The target was a MerR family transcriptional regulator from Aneurinibacillus aneurinilyticus.

Target sequence: MHTYTAKQITDILQSEGQNINLRTVRYCTQIGILPPLELVGNKRVYTDHHLYYIRAVLTLAKTGESLASIQEKLQSLSLEAIKKISEQMPLYHSERVLENQTHKISED

Starting nanobody, numbered sequentially along the chain: QVQLQESGGGLVQPGGSLRLSCAASGDILRKSIQGWYRQSPGKQRELVATISGSGNTNHVYSVKGRFTISRENAKNAWYLQMNSLKPEDTGVYYCHARATLSRESWGQGTQVTVSS

Here is the predicted structure of the unmutated complex.
């Protein structure tokens, strides 16, 4: 299991084409939508589980669901269910860039 | 657009108490996460406390045990009870509601001054 800082989480999600910033990652942590940070040595860190949770939040947000509704839904789900939702996170830059833009597709 | 209105700020001596109130113009309590932020002179606005749609609360460590966020669904309002106030708590306090990752509302701010 990998560990991350909030900045590393943000960088990963941005590299995957998500429009998210460091303040939003920290906000999700502060409101408790993510599980508690893990203590490794003297530092509180994010894990792969936190990345699954944030990806699940981003996926559910695409459906227009409120943050309050997403939080309640995630609280009732198993980690396996959250991981399954996280795997549905769209390749935002690939799909959104195709709308009346050039035909440069990063996956094709 | 939902409007948020703070009240309850003022001048208070160290050790005193204040209760901030936020009233919303629309029905947003079940559709958002409510919170309080503050901005001290020369600093950036910072989160103080949040309350989720289900009523779970979170407080930043600097106010834990002294401040309590609460909500009154029937009045479409939420509150910040501030006890054992310190000069360091001085600042403009803003109520906040965040409906989605991109949609949020802010109050105009209310001044809290803690000084002898």
């Amino acid at each position: 299991m990998h560990t991350y800082t909030a900045k590393q989480i943000t960088d990963i999600l941005q590299s995957e084409g998500q429009n998210i910033n460091l303040r939003t990652v920290r906000y999700c942590t502060q409101i408790g939508i993510l599980p508690p940070l893990e203590l490794v040595g003297n530092k509180r860190v994010y894990t792969d589980h936190h990345l699954y949770y944030i990806r699940a939040v981003l996926t559910l947000a695409k459906t227009g669901e409120s943050l309050a509704s997403i939080q309640e839904k995630l609280q009732s789900l198993s980690l396996e269910a959250i991981k399954k939702i996280s795997e549905q996170m769209p390749l935002y830059h690939s799909e959104r860039v195709l709308e009346n833009q050039t035909h440069k597709i990063s996956e094709d | 657009q939902v409007q948020l209105q703070e009240s309850g700020g003022g001048l208070v001596q160290p050790g005193g108490s204040l209760r901030l109130s936020c009233a919303a113009s629309g029905d947003i309590l079940r559709k958002s996460i409510q919170g309080w932020y503050r901005q001290s002179p020369g600093k950036q606005r910072e989160l103080v406390a949040t309350i989720s749609g289900s009523g779970n609360t979170n407080h930043v460590y600097s106010v834990k045990g002294r401040f309590t966020i609460s909500r009154e669904n029937a009045k479409n309002a939420w509150y910040l009870q501030m006890n054992s106030l310190k000069p360091e708590d001085t600042g403009v306090y803003y109520c906040h509601a965040r409906a989605t990752l991109s949609r949020e509302s802010w109050g105009q701010g209310t001044q809290v001054t803690v000084s002898s």

All the structures and binding effects described here were computed, and none was measured.

The first variant changed the binder's Asn58 to Thr in CDR2 and Arg98 to Gln in CDR3, and it was predicted to bind better. Asn58 had hydrogen-bonded to the backbone of target Ile31. Threonine bonded to the backbone of target Gln30 instead and also packed against Ile31, a double role that suits a side chain with both a hydroxyl and a methyl group. Gln98 gave up arginine's hydrogen bond to target Thr24 but still lay against Tyr27 and Leu67. Either replacement could have supplied the gain, and both were carried into the new parent.

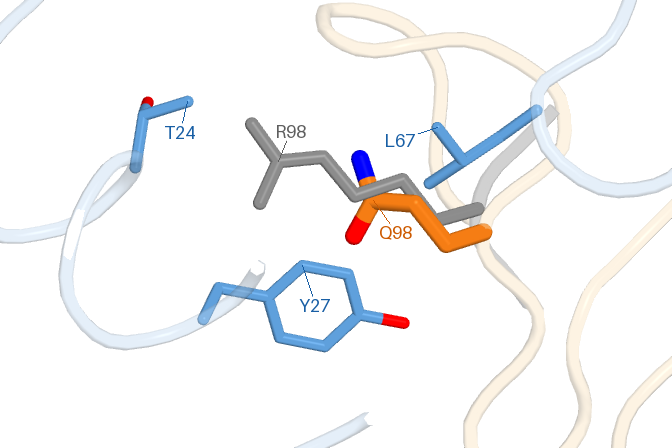
Arg98 to Gln near target Thr24, Tyr27 and Leu67, with the old side chain gray, the new one orange and target residues blue. Only one of the repeated predictions is pictured each time, with dashes for its possible hydrogen bonds; only those that persist from model to model count as bonds in the text.

Next came Thr50 to Ile in CDR2 and Glu104 to Tyr in CDR3, a large predicted loss. Isoleucine rested on target Ile31 as threonine had. Tyrosine lay against target Arg23 but, being uncharged, could not keep glutamate's salt bridge. Elsewhere, binder Tyr37 gained a hydrogen bond to target Gln30, while binder Asn56 lost its bond to Gln75. The damage could not be assigned to one replacement.

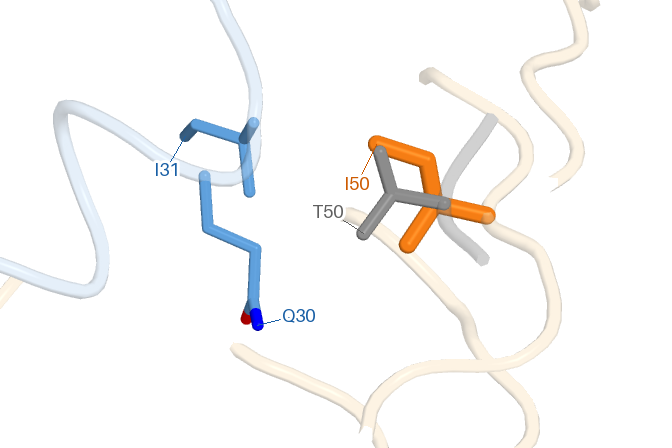
Thr50 to Ile beside target Gln30 and Ile31.

Changing Ile33 to Val in CDR1, together with Thr58 to Tyr, made the nanobody far less likely to bind, by the model. No reliable complex emerged. In the parent, Ile33 had reached the target's nonpolar Ile31, Leu67 and Ala68. Valine may have been too short for that patch, or tyrosine too bulky for threonine's place by the target backbone.

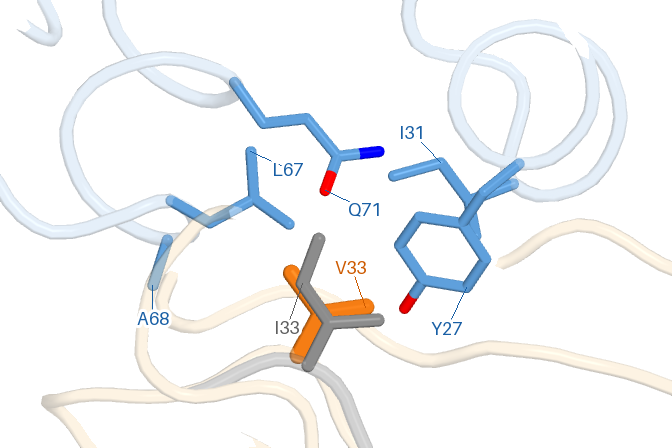
Ile33 to Val among target Tyr27, Ile31, Leu67, Ala68 and Gln71.

With Ser32 to Tyr in CDR1 and Asn56 to Met in CDR2, the modelled interaction got weaker. Tyrosine only grazed target Ala68, as serine had. Methionine traded the hydrogen bond to target Gln75 for glancing contacts. Binder Lys31 gained a backbone hydrogen bond to target Ser66, but binder Ile33 slipped off target Ile31. The larger side chains apparently added little useful packing.

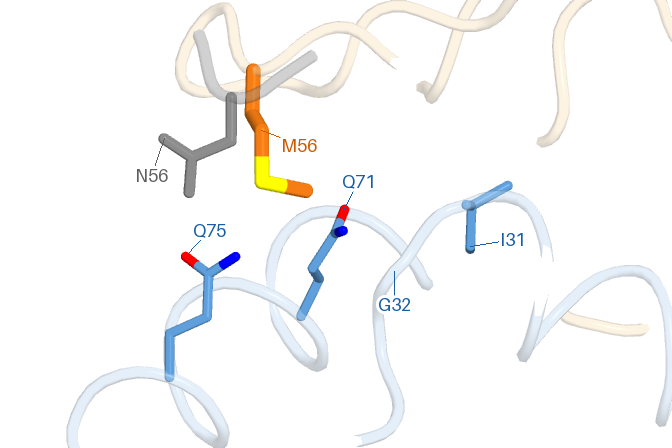
Asn56 to Met near target Ile31, Gly32, Gln71 and Gln75.

Thr50 to Ile returned alongside Ser54 to Asn in CDR2, and the pair was predicted to impair binding. Ile50 touched both Gln30 and Ile31 of the target. Asn54 left serine's contact with target Glu72 and hydrogen-bonded to Gln75, which binder Asn56 released, so that bond merely changed hands. Both variants carrying Ile50 had lost ground, which cast suspicion on it without isolating it.

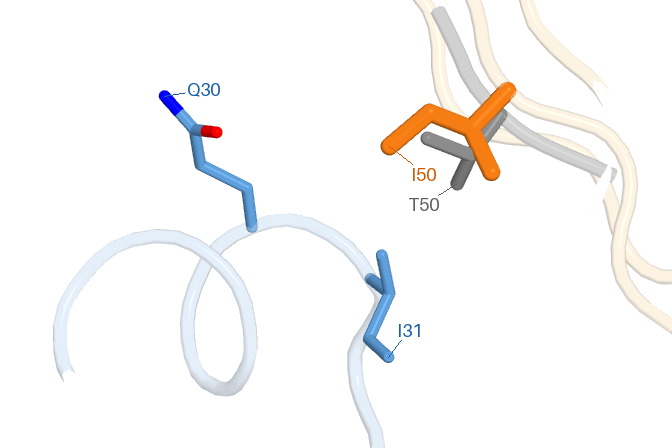
Thr50 to Ile against target Gln30 and Ile31.

A variant with Ser54 to Arg and, in CDR3, Thr100 to Glu was predicted to bind much worse. Arginine lay against target Glu72 without forming the salt bridge their charges might suggest. Glu100 brought a negative charge to a position that had skirted target Glu65, possibly a source of repulsion. Binder Ile33 also shifted from target Ile31 to Gln71, and binder Leu101 lost target Ala61, so the nonpolar packing seemed disturbed.

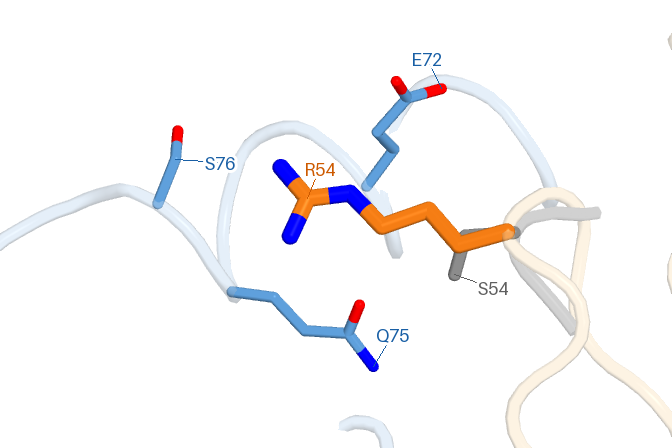
Ser54 to Arg near target Glu72, Gln75 and Ser76.

Lys31 to Asn in CDR1, paired with Glu104 to Gln, left predicted binding essentially unchanged, and the parent was kept. Both residues at binder position 31 only brushed target Ser66 and Ala68. Gln104 lost the salt bridge to target Arg23, and Asn56 lost its bond to target Gln75. Unless Asn31 was compensating, neither link was essential, so the broken bridge alone probably did not explain the earlier Tyr104 result.

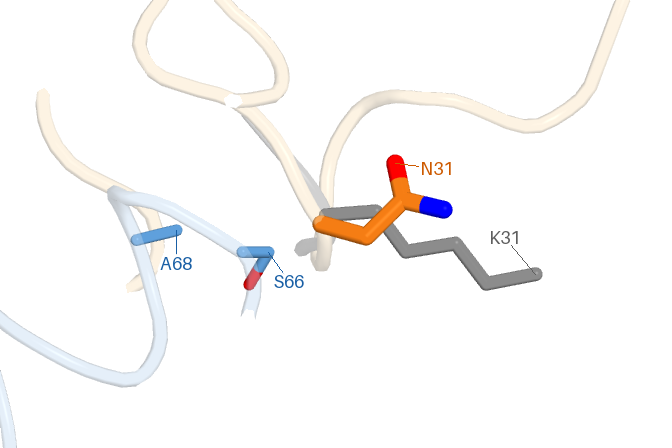
Lys31 to Asn near target Ser66 and Ala68.

Replacing Ser52 with Arg in CDR2 and Leu101 with Phe in CDR3 brought a steep predicted loss, with no trustworthy binding arrangement. Leu101 had nestled against target Val57, Ala61 and Leu67, where a rigid aromatic ring may not fit. Ser52 had scarcely reached target Gln71, but the much longer arginine could also have caused crowding.

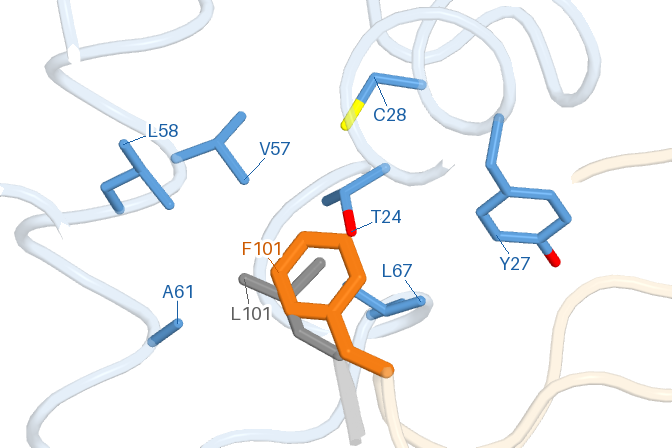
Leu101 to Phe among target Thr24, Tyr27, Cys28, Val57, Leu58, Ala61 and Leu67.

The modelled interaction also got far weaker with Ser52 to Asp and Gln98 to Ile. Again the model could not place the binder with confidence. Aspartate put a charge near target Gln71, while isoleucine put a branched side chain where the flexible glutamine had lain against target Tyr27 and Leu67. Either might have been hard to accommodate.

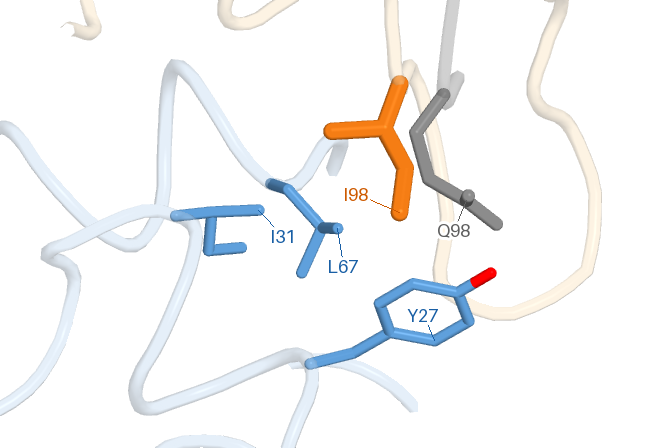
Gln98 to Ile near target Tyr27, Ile31 and Leu67.

Ile33 to Pro with Ser54 to Ala was predicted to impair binding severely, and it gave no dependable pose to inspect. Proline would restrict the CDR1 backbone and shorten the reach toward target Ile31, Leu67 and Ala68, whereas alanine only removed a hydroxyl near target Glu72. Position 33 seemed the likelier cause, though it was never changed alone.

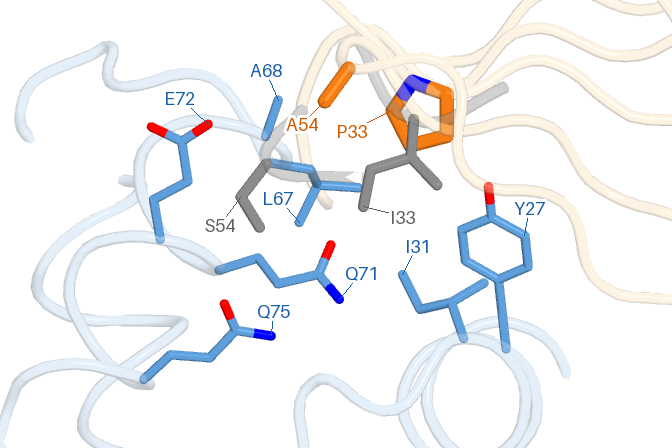
Ile33 to Pro and Ser54 to Ala, with target residues including Ile31, Leu67, Ala68 and Glu72.

Lys31 to Asn was then combined with Asn56 to Arg, for a predicted gain. Asn31 remained at the fringe, by target Ser66 and Ala68. Arginine exchanged the hydrogen bond to target Gln75 for packing against it, and brought a positive charge near a helix bearing the acidic Glu72. Since Asn31 had earlier appeared in a neutral variant, Arg56 was the more plausible contributor. Both entered the parent.

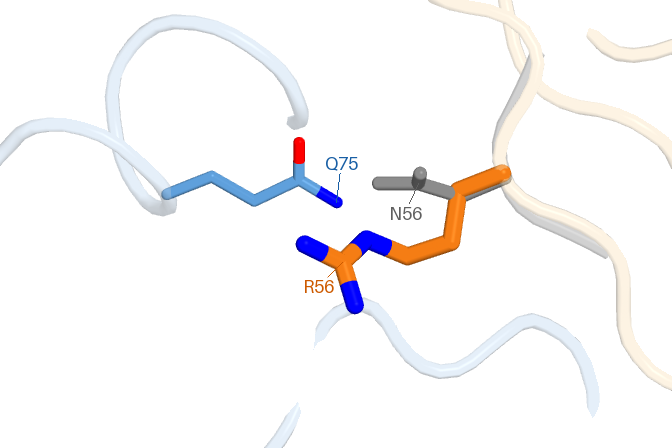
Asn56 to Arg beside target Gln75.

From this parent, Arg56 to Leu and Leu101 to Met made binding much less likely, by the model. Leu56 only skimmed target Gln71 and Gln75; like methionine before it, it seemed a poor match for that polar surface. Met101 kept target Val57 and Leu67 but missed Ala61. Binder Gln98 picked up packing against target Leu67, which evidently did not compensate.

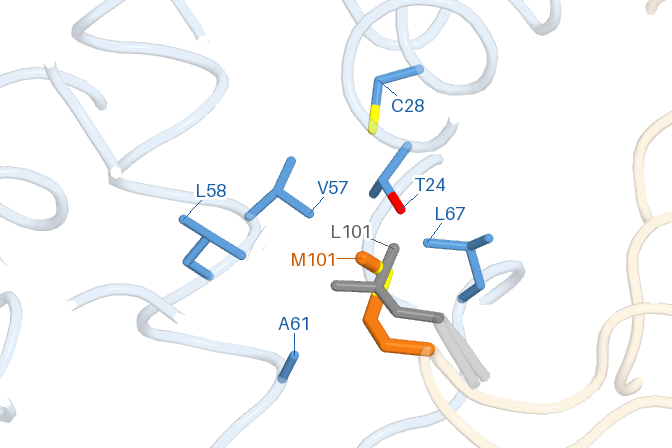
Leu101 to Met among target Thr24, Cys28, Val57, Leu58, Ala61 and Leu67.

Two leucines followed, Ser52 to Leu and, in CDR3, Ala99 to Leu, and the variant was predicted to bind worse. Leu52 packed against target Gln71, but binder Arg56 came off Gln75, perhaps displaced by the added bulk. Position 99 kept its hydrogen bond to target Leu67. That bond ran from backbone to backbone, so a larger side chain had no obvious way to help it.

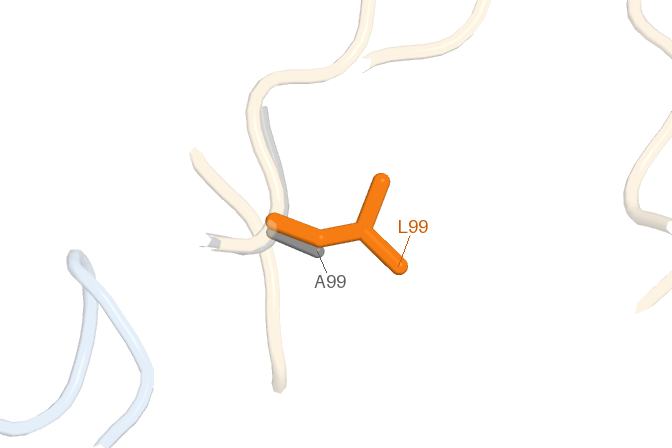
Ala99 to Leu, with no target residue close enough to be drawn.

Reverting Thr58 to Asn while changing Arg103 to Thr in CDR3 weakened the modelled interaction. Asparagine recovered its bond to the backbone of target Ile31, at the cost of threonine's packing and its bond to Gln30. Position 103 had no lasting target contact either way. This supported a preference for Thr58, although an indirect role for Arg103 remained possible.

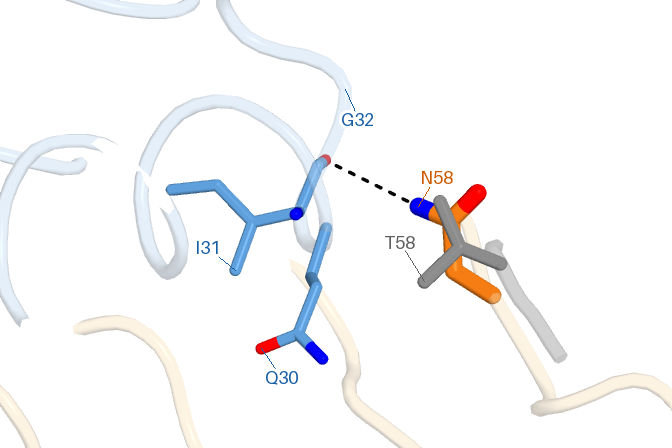
Thr58 to Asn near target Gln30, Ile31 and Gly32.

Gly53 to Pro and Ser54 to Val, neighbors in CDR2, were predicted to improve binding. Glycine had hardly touched target Ala68, whereas the proline ring packed against it and may also have stiffened the loop. Valine kept the contact with target Glu72, presumably using the nonpolar stem of that side chain. Both replacements were carried forward.

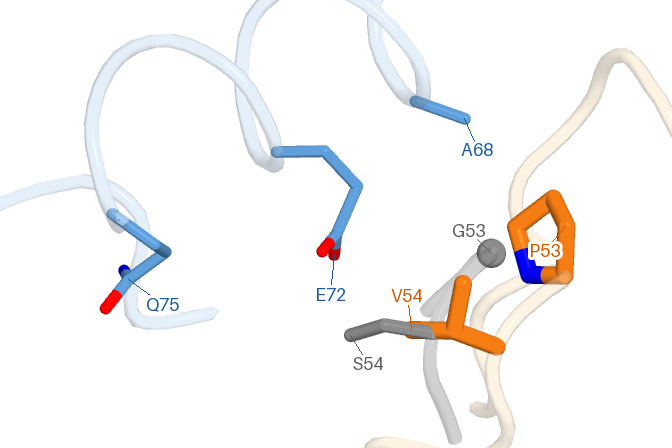
Ser54 to Val and Gly53 to Pro beside target Ala68, Glu72 and Gln75.

Returning Val54 to Ser, with Arg103 to Asn, gave a predicted loss. In the loop now containing Pro53, serine no longer held on to target Glu72, which suggested that valine was useful. Position 103 again made no steady contact, but both variants lacking Arg103 had fared worse, so it could not be dismissed.

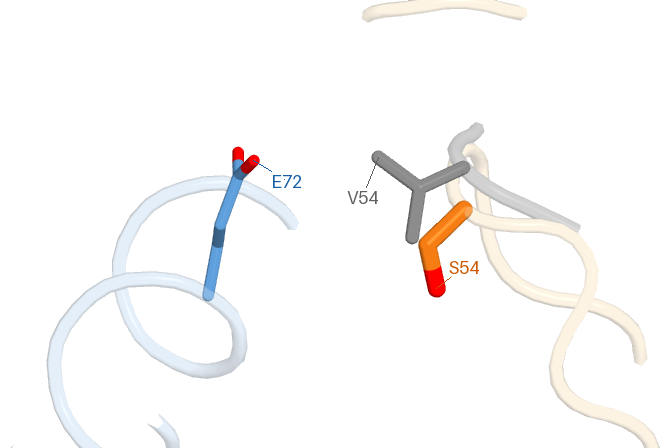
Val54 to Ser near target Glu72.

With Val54 to Asn and, in CDR3, His96 to Leu, the nanobody was predicted to bind far worse. Asparagine left target Glu72, as it had before, and only brushed Gln75. Leucine largely lost the contact with target Tyr27, whose ring may prefer histidine's flat shape. Binder Leu101 also lost target Ala61, and a new hydrogen bond from binder Ser52 to target Gln71 did not make up the difference.

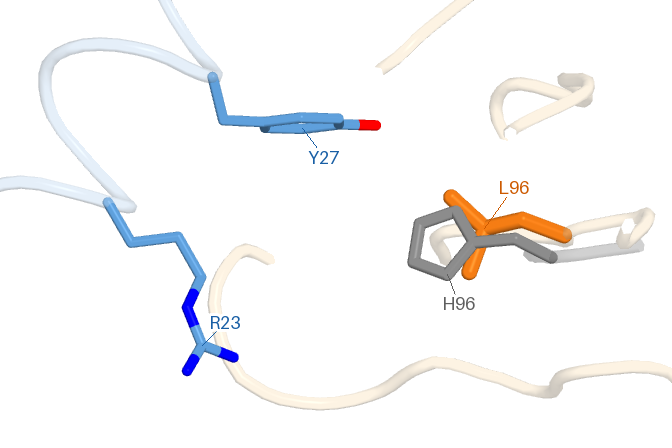
His96 to Leu near target Arg23 and Tyr27.

The best design overall carried Asn31, Pro53, Val54, Arg56, Thr58 and Gln98. It was predicted to bind far better than the starting nanobody, with a confidently modelled interface in which Arg56 also formed a salt bridge to target Glu72.

Final sequence: QVQLQESGGGLVQPGGSLRLSCAASGDILRNSIQGWYRQSPGKQRELVATISPVGRTTHVYSVKGRFTISRENAKNAWYLQMNSLKPEDTGVYYCHAQATLSRESWGQGTQVTVSS

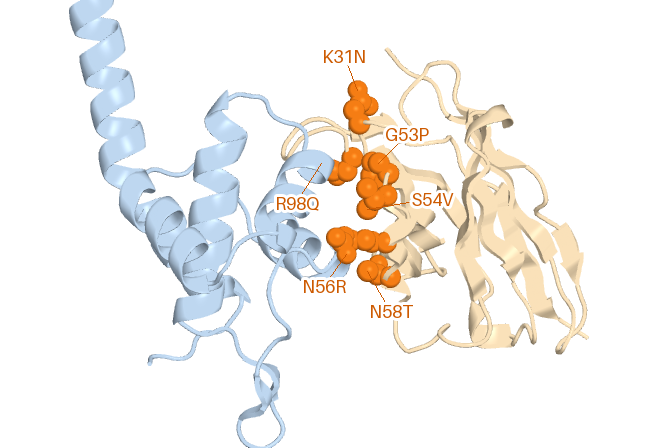
The final complex, with the target pale blue, the binder pale orange and side chains that differ from the start as orange spheres.

For this target, the predictions favored closely fitted aliphatic side chains around its Leu67: binder Ile33 against Leu67 and Ala68, and binder Leu101 against Thr24, Val57, Ala61 and Leu67, with the backbone of Ala99 hydrogen-bonded to Leu67. Binder His96 and Gln98 covered target Tyr27, while framework Leu47 and the small Thr58 met target Gln30 and Ile31. Along the target helix from Ala68 to Gln75, the model preferred compact nonpolar residues at binder positions 53 and 54 and a long, positive one at 56. The bridge from binder Glu104 to target Arg23 persisted but looked dispensable.

The predictions argued against resizing Ile33 or Leu101, enlarging Ser52, putting isoleucine at 50 or 98, or making 56 hydrophobic. Because every replacement came with a partner, these remained inferences, but an added contact was repeatedly not enough to improve modelled binding when existing packing was disturbed.